The starting design is a 77-residue minibinder that rests its first and fourth helices against thiamine phosphate synthase from Stomatobaculum.

Target sequence: MDLSRVIIVSDRHLFDREADPEAAFLSYLERIATEHPRAVLLREKDMTEADYLALARRVRALLPSVPLILHSFPRAAKELPYAGLHLPLALLRQIKEEQPSLLEGCSSLGASVHAVDEAVRAVSFGASYLIAGNVYETTCKPGLAARGLPFLEAICQAVPVPVYAIGGITPERLPEVLAAGAAGACMRSALTHASRLL

Starting design: MKPLTPQQRVNLIEDILESPDPVKRGEAVLARMEREGADESILAAARAKLEFAKDPRPETRERYERLVRRAYREALR

Folding the sequences together gives this model.
Amino acid sequence: MDLSRVIIVSDRHLFDREADPEAAFLSYLERIATEHPRAVLLREKDMTEADYLALARRVRALLPSVPLILHSFPRAAKELPYAGLHLPLALLRQIKEEQPSLLEGCSSLGASVHAVDEAVRAVSFGASYLIAGNVYETTCKPGLAARGLPFLEAICQAVPVPVYAIGGITPERLPEVLAAGAAGACMRSALTHASRLL
Amino acid sequence: MKPLTPQQRVNLIEDILESPDPVKRGEAVLARMEREGADESILAAARAKLEFAKDPRPETRERYERLVRRAYREALR
């Protein structure tokens, strides 16, 4: 698989039914890292900050050649040099307006957006890339998954930063996502089965 | 099970709309915040996000965004 345009979005709960869930989660990340993904986005929002930082340090050590992006924990990102930081738009706005020093030193700053106006605002708050979604899972409407590509295209045309598509993106769908103007895609669960073959 | 920290609580509130069933997820998150005795800024944010999930209008969106930002301000202090 060519994952060079794919951000791997973590979800440790995908492995809750394994005999050793943490070991299965880390083994998955290690296997998928051999395909050299664009980055790993460590999205584990239900952890304490202390546990999240400990996990982030372990993932950094396990995957030294893959860019690591921390999600929703700006203080943890301050503690992990050269990590990227990805934030919900409300948190990005809050930090930019009231605690901008929390954004200093990150290797990249991303935001989740769901409309063109959100994308423009995220860039005005300093985002250097965006994650736009959901392309195929939004509303769950039959046939309207293809209409998600027009919205993705509109976001890509409206901002000067890379846009990564999320929501129902599989390896088979990546070419049409790129054709819409995205720099790549995010995948959460689509690779868990395929990674066992590595 | 340990009670959630303020930051964990806001993070879970923000995750409600990313669920396949935002209303069900929002009800579960709110119930947990109530059981754990979360402060009013957290409860208000969770209620507002659940209200938006049930009735997505510009007014309900503006309200939850304002209350979530207030909850973040307090969680990051």

Binder helix 1 lies along the target's Arg43 and the loop from Lys45 to Thr48, and also reaches Ser72 and Phe73. Helix 4 covers the target helix that carries Ala90 through Glu98. All structures and outcomes here reflect a computational model's view of the interface, not laboratory measurements.

The first candidate is Tyr72→Leu in helix 4, where the tyrosine rests on the target's Ala90 and Leu91. Predicted binding is greatly diminished relative to the starting design. No reliable binding arrangement emerges, perhaps because leucine cannot fill the space the ring occupies.

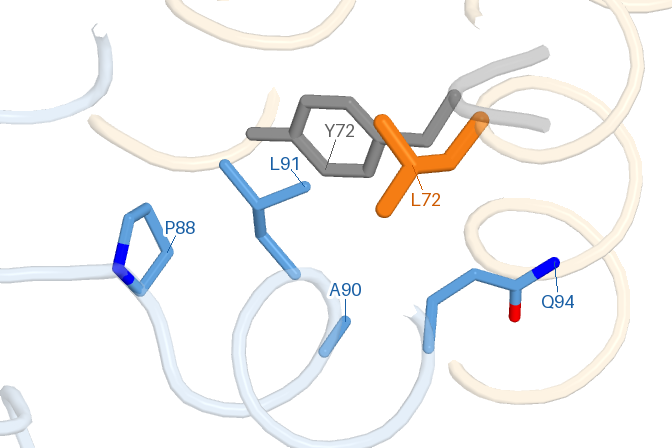
Tyr72→Leu, with the old side chain in gray, the new one in orange, and target residues Pro88, Ala90, Leu91 and Gln94 in blue. Each close-up shows one of several predicted models, with close polar atoms joined by dashes; the text goes by what most predictions agree on, which may be fewer bonds.

Leu12→Phe enlarges a helix 1 residue that only grazes the target's Asp46. Once it is made, the binder is expected to grip about as tightly as before. The ring settles against Asp46, but a nonpolar face probably gains little from a charged neighbor. The substitution is not kept.

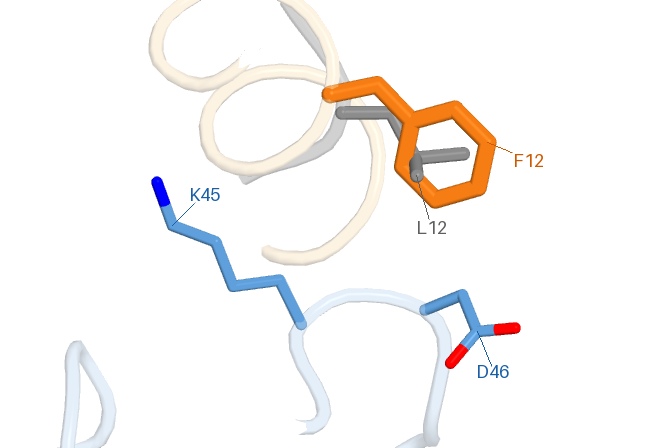
Leu12→Phe beside the target's Lys45 and Asp46.

Gln7→Glu alters a helix 1 residue that touches the target's Phe73 and hydrogen bonds to Arg75 and the Ser72 backbone. It gives a lower predicted affinity. Glutamate keeps the Phe73 contact and forms a salt bridge with Arg75, but loses the backbone bond and sits near the target's Glu49, while binder Arg61 approaches target Arg121. The lost bond and like charges plausibly outweigh the bridge.

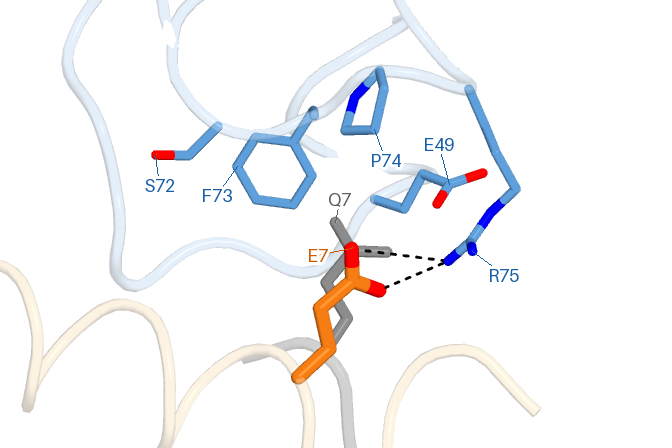
Gln7→Glu among the target's Glu49, Ser72, Phe73 and Arg75.

Leu76→Arg comes at the end of helix 4, where leucine contacts the target's Ile95 and makes a backbone hydrogen bond to Arg75. In its presence, modelled binding appears much diminished. The binder finds no dependable placement, suggesting that a long, charged side chain suits this nonpolar spot poorly.

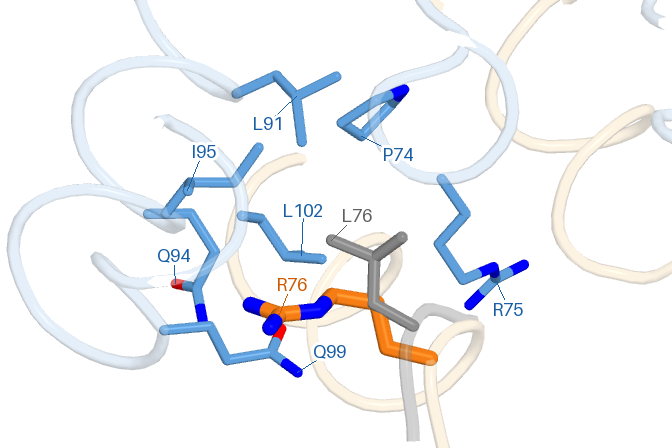
Leu76→Arg laid onto the earlier design's pose, near the target's Arg75, Leu91 and Ile95.

Asp15→Gln removes a helix 1 charge that pairs with the target's Arg43 and Lys45. The complex is predicted to hold far less tightly than the starting one. Its geometry becomes uncertain, probably because a neutral amide cannot replace the salt bridges to this basic patch.

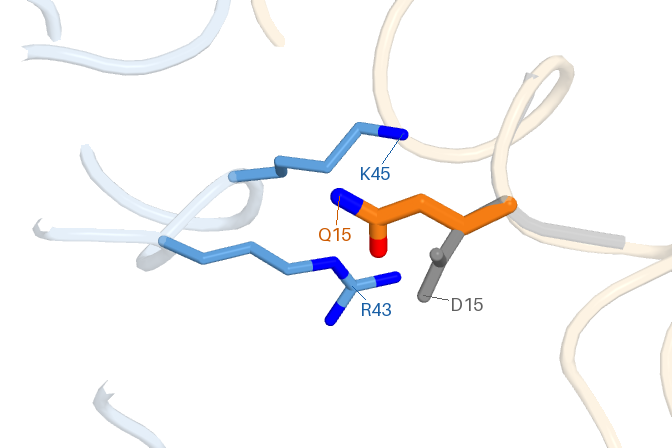
Asp15→Gln superimposed on the earlier design's pose, with the target's Arg43 and Lys45.

Tyr72→Phe takes only the hydroxyl from the ring lying on the target's Ala90 and Leu91. Computed binding falls sharply, and no convincing pose remains. The contacts do not explain this, since they show no hydrogen bond from that hydroxyl, but ring bulk alone is apparently not enough.

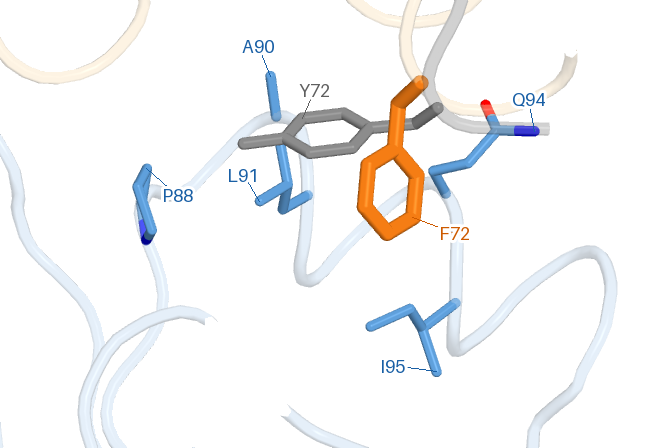
Tyr72→Phe with the target's Ala90, Leu91, Gln94 and Ile95.

Glu18→Tyr replaces a helix 1 residue that forms a salt bridge with the target's Arg43. With this change, the binder is expected to grip far more loosely. It cannot be placed with confidence, which suggests again that the basic patch favors acidic partners.

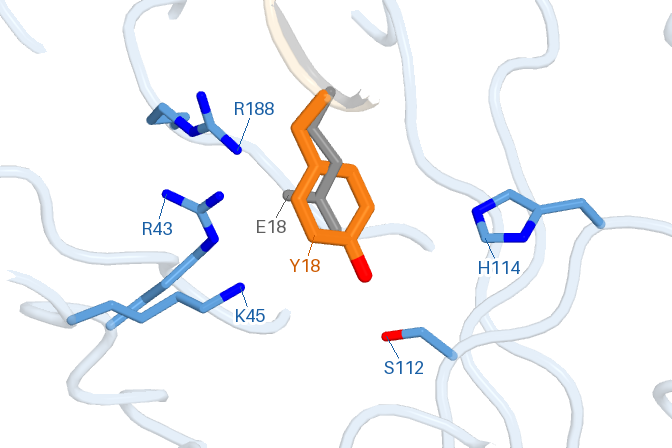
Glu18→Tyr laid onto the earlier design's pose, near the target's Arg43, Lys45, His114 and Arg188.

Tyr72→Gln offers the target's Ala90 and Leu91 a flexible amide in place of the ring. Predicted affinity is severely compromised, and the binder has no well-defined position. A polar group without the ring seems no more sufficient than the ring without its hydroxyl.

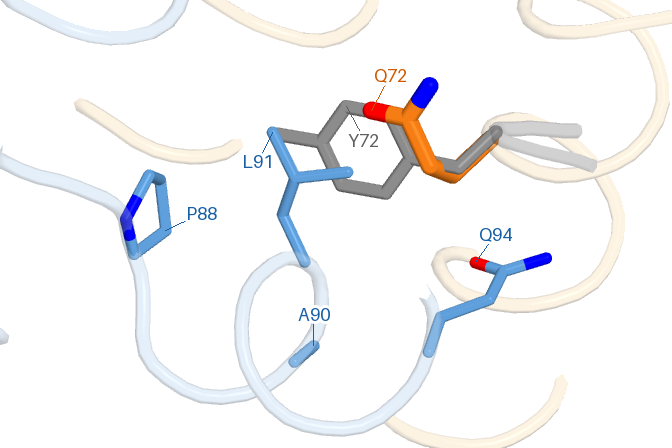
Tyr72→Gln beside the target's Pro88, Ala90, Leu91 and Gln94.

Leu76→Glu puts an acid where leucine meets the target's Ile95 and Arg75. Binding appears diminished in the prediction. A salt bridge to Arg75 forms, but the Ile95 contact and the backbone hydrogen bond disappear, and binder Gln7 leaves target Phe73. Charge seems a poor trade for leucine's fit, and the starting design remains the best design so far.

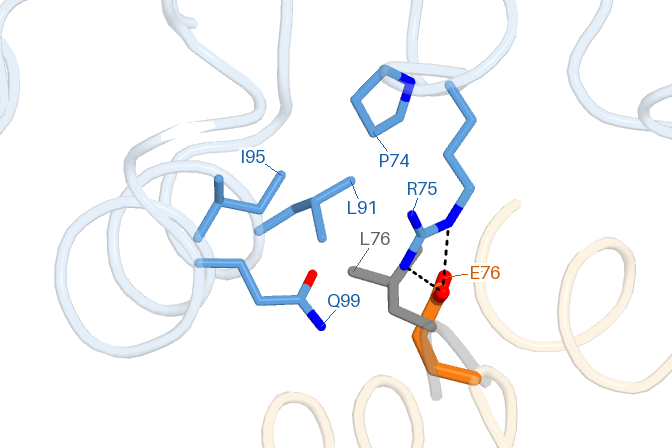
Leu76→Glu near the target's Arg75, Leu91 and Ile95.

Arg69→Met changes a helix 4 residue that pairs with the target's Glu97 but also presses against the like-charged Arg93. This complex is predicted to bind more tightly than the starting one. Methionine lies against Arg93 and Gln94, binder Glu62 and Glu65 form salt bridges with Arg93, and binder Arg61 pairs with target Asp117. Relieving the repulsion likely outweighs losing the Glu97 bridge and the packing of binder Arg73 against target Glu98. Met69 is carried forward.

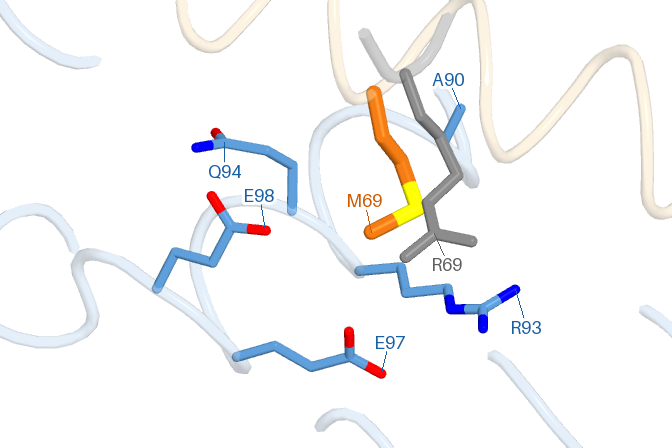
Arg69→Met with the target's Ala90, Arg93, Gln94 and Glu97.

Phe52→Trp enlarges a helix 3 residue that has no consistent contact with the target. Predicted binding is greatly enhanced over the Met69 design. Tryptophan makes no lasting contact either, but binder Met69, Tyr72 and Arg73 gain packing against target Ala90, Gln94 and Glu98, respectively. Meanwhile binder Glu14, Glu62 and Val68 lose their respective contacts with target Pro88, Arg93 and Ala90. The larger ring may adjust how the helices sit together, though the contacts do not establish a cause. The design with Met69 and Trp52 becomes the best design so far.

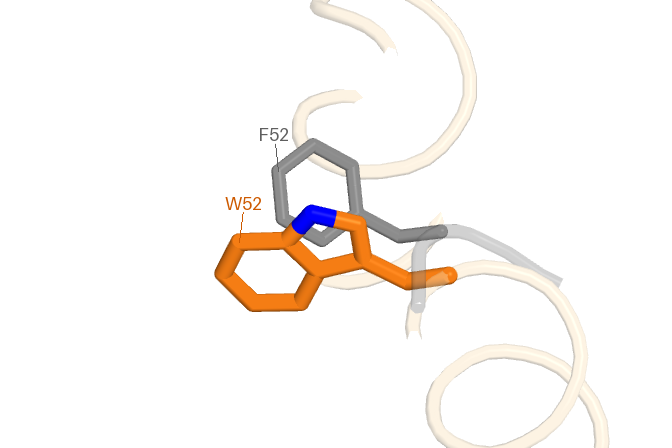
Phe52→Trp, with no target residue near enough to be drawn.

Arg73→Tyr replaces a helix 4 residue that leans on the target's Glu98 and pairs with its charge. Once it is made, the binder is expected to hold far more loosely than the best design so far. Tyrosine touches target Gln94 instead, which probably cannot repay the lost salt bridge.

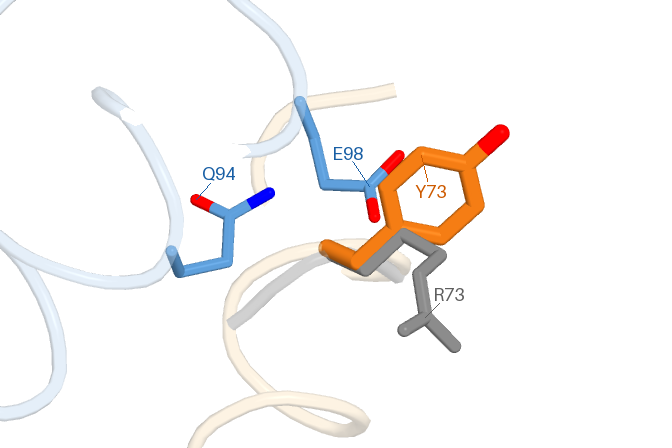
Arg73→Tyr beside the target's Gln94 and Glu98.

Tyr72→Arg exchanges the ring, now against the target's Ala90, Leu91 and Gln94, for a charged chain. It gives a much lower computed affinity. Arginine keeps Leu91 and hydrogen bonds to Gln94, but loses Ala90, and the binder shifts. Helix 1 gains contacts with target Pro88 and His114 while losing its bonds to the Ser72 and Lys45 backbones. Tyrosine may therefore help position the whole binder.

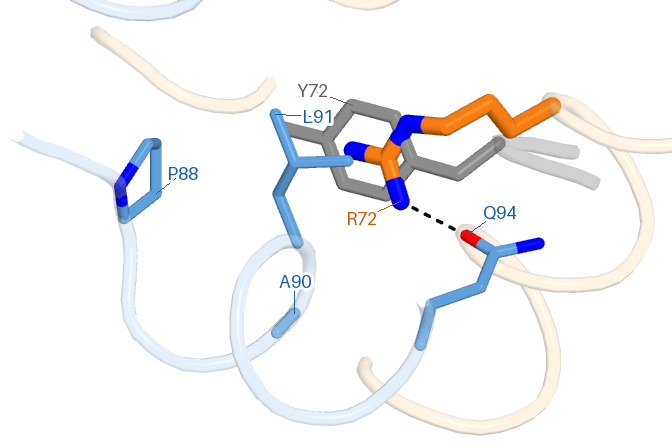
Tyr72→Arg among the target's Pro88, Ala90, Leu91 and Gln94.

Gln8→Phe alters a helix 1 residue that hydrogen bonds to the target's Asp46 backbone and touches Met47 and Thr48. In its presence, modelled binding appears strongly diminished. The ring lies against target Lys45 and Asp46 but cannot supply the hydrogen bond, a likely cause. Elsewhere, binder Met69 loses target Ala90, and new contacts with target Leu144 and Arg93 do not compensate.

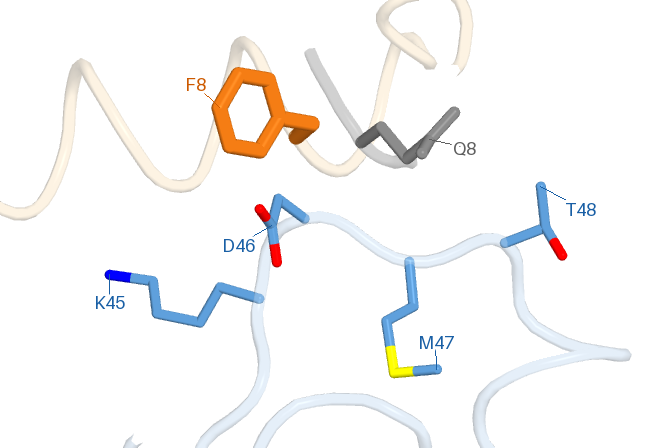
Gln8→Phe with the target's Lys45, Asp46, Met47 and Thr48.

Tyr72→Ser places a short side chain where the ring meets the target's Ala90, Leu91 and Gln94. The complex is predicted to be far weaker than that of the best design so far. No trustworthy pose results, presumably because serine has a hydroxyl but lacks tyrosine's reach and surface.

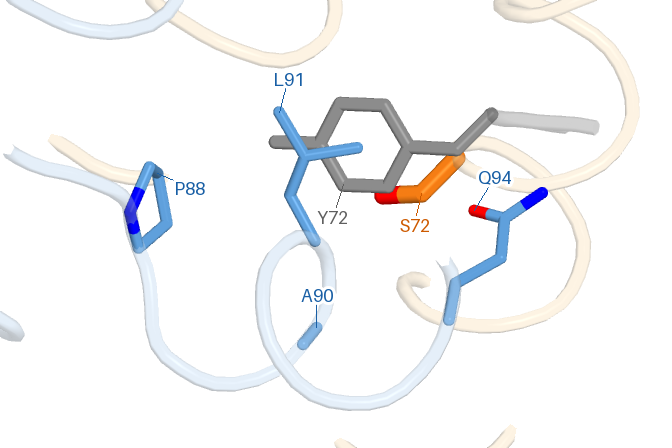
Tyr72→Ser near the target's Pro88, Ala90, Leu91 and Gln94.

Asn11→Gln lengthens a helix 1 side chain that touches the target's Lys45 and hydrogen bonds to its backbone. Computed binding drops steeply. Glutamine still touches Lys45 but loses the bond, suggesting that the extra carbon misplaces the amide. Binder Gln8 gains a bond to the target's Met47 backbone, while binder Met69 and Tyr72 both lose target Gln94.

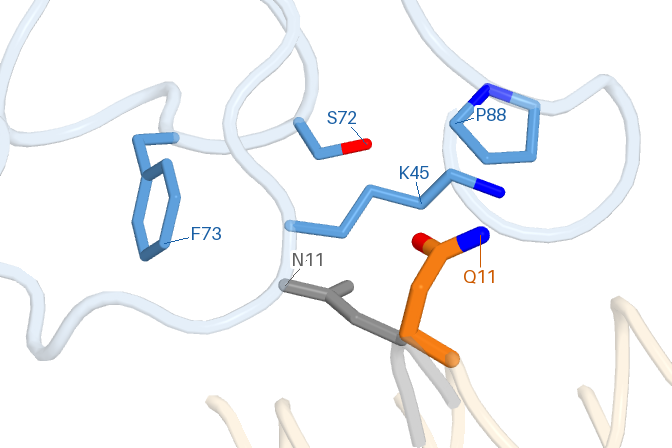
Asn11→Gln with the target's Lys45, Ser72, Phe73 and Pro88.

Leu76→Arg is now made alongside Met69 and Trp52, where leucine's contact is a backbone hydrogen bond to the target's Arg75. The binder is expected to grip more loosely than the best design so far. Arginine pairs with target Glu98, and the binder moves, gaining contacts with target His114 and Arg188. Its Gln7 and Gln8 lose their bonds to the target backbone, so the new bridge seems to come at the expense of helix 1. Leu76 stays.

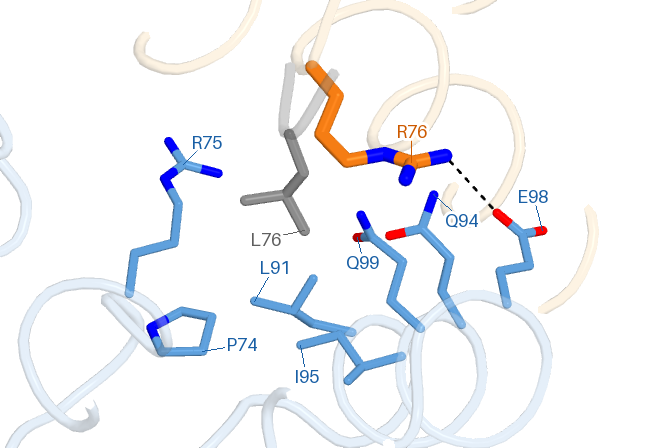
Leu76→Arg near the target's Arg75, Ile95 and Glu98.

The best design overall carries Arg69→Met and Phe52→Trp. It is predicted to bind far better than the starting design, with a confidently modelled interface.

Final design: MKPLTPQQRVNLIEDILESPDPVKRGEAVLARMEREGADESILAAARAKLEWAKDPRPETRERYERLVMRAYREALR

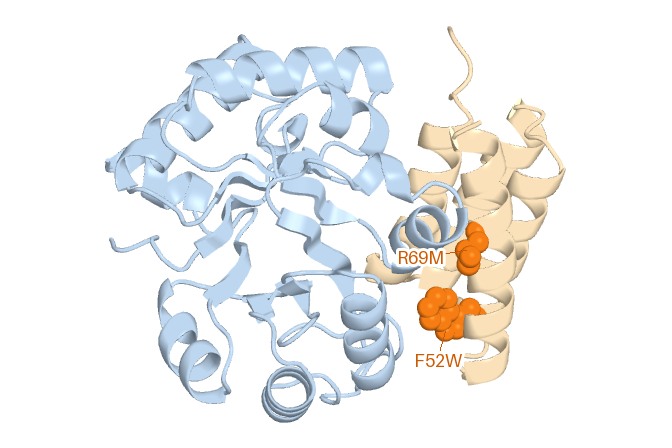
The whole final complex, with the target in pale blue, the binder in pale orange, and side chains that differ from the start as orange spheres.

On binder helix 1, the predictions favor precisely placed polar groups. Gln7, Gln8 and Asn11 supply amides that hydrogen bond to the target backbone, and Asp15 supplies an acid for the target's Arg43 and Lys45. Glutamate is also preferred to tyrosine at position 18, although its salt bridge is not among the final contacts.

On helix 4, they favor uncharged methionine at 69 beside the target's Arg93, tyrosine with both ring and hydroxyl at 72, arginine at 73 for the target's Glu98, and leucine at 76. Away from direct contact, they favor tryptophan at 52. They disfavor replacing Tyr72, putting a charge at 76, removing the charges at 15, 18 or 73, and trading hydrogen bonds to the target backbone for extra bulk or a new salt bridge.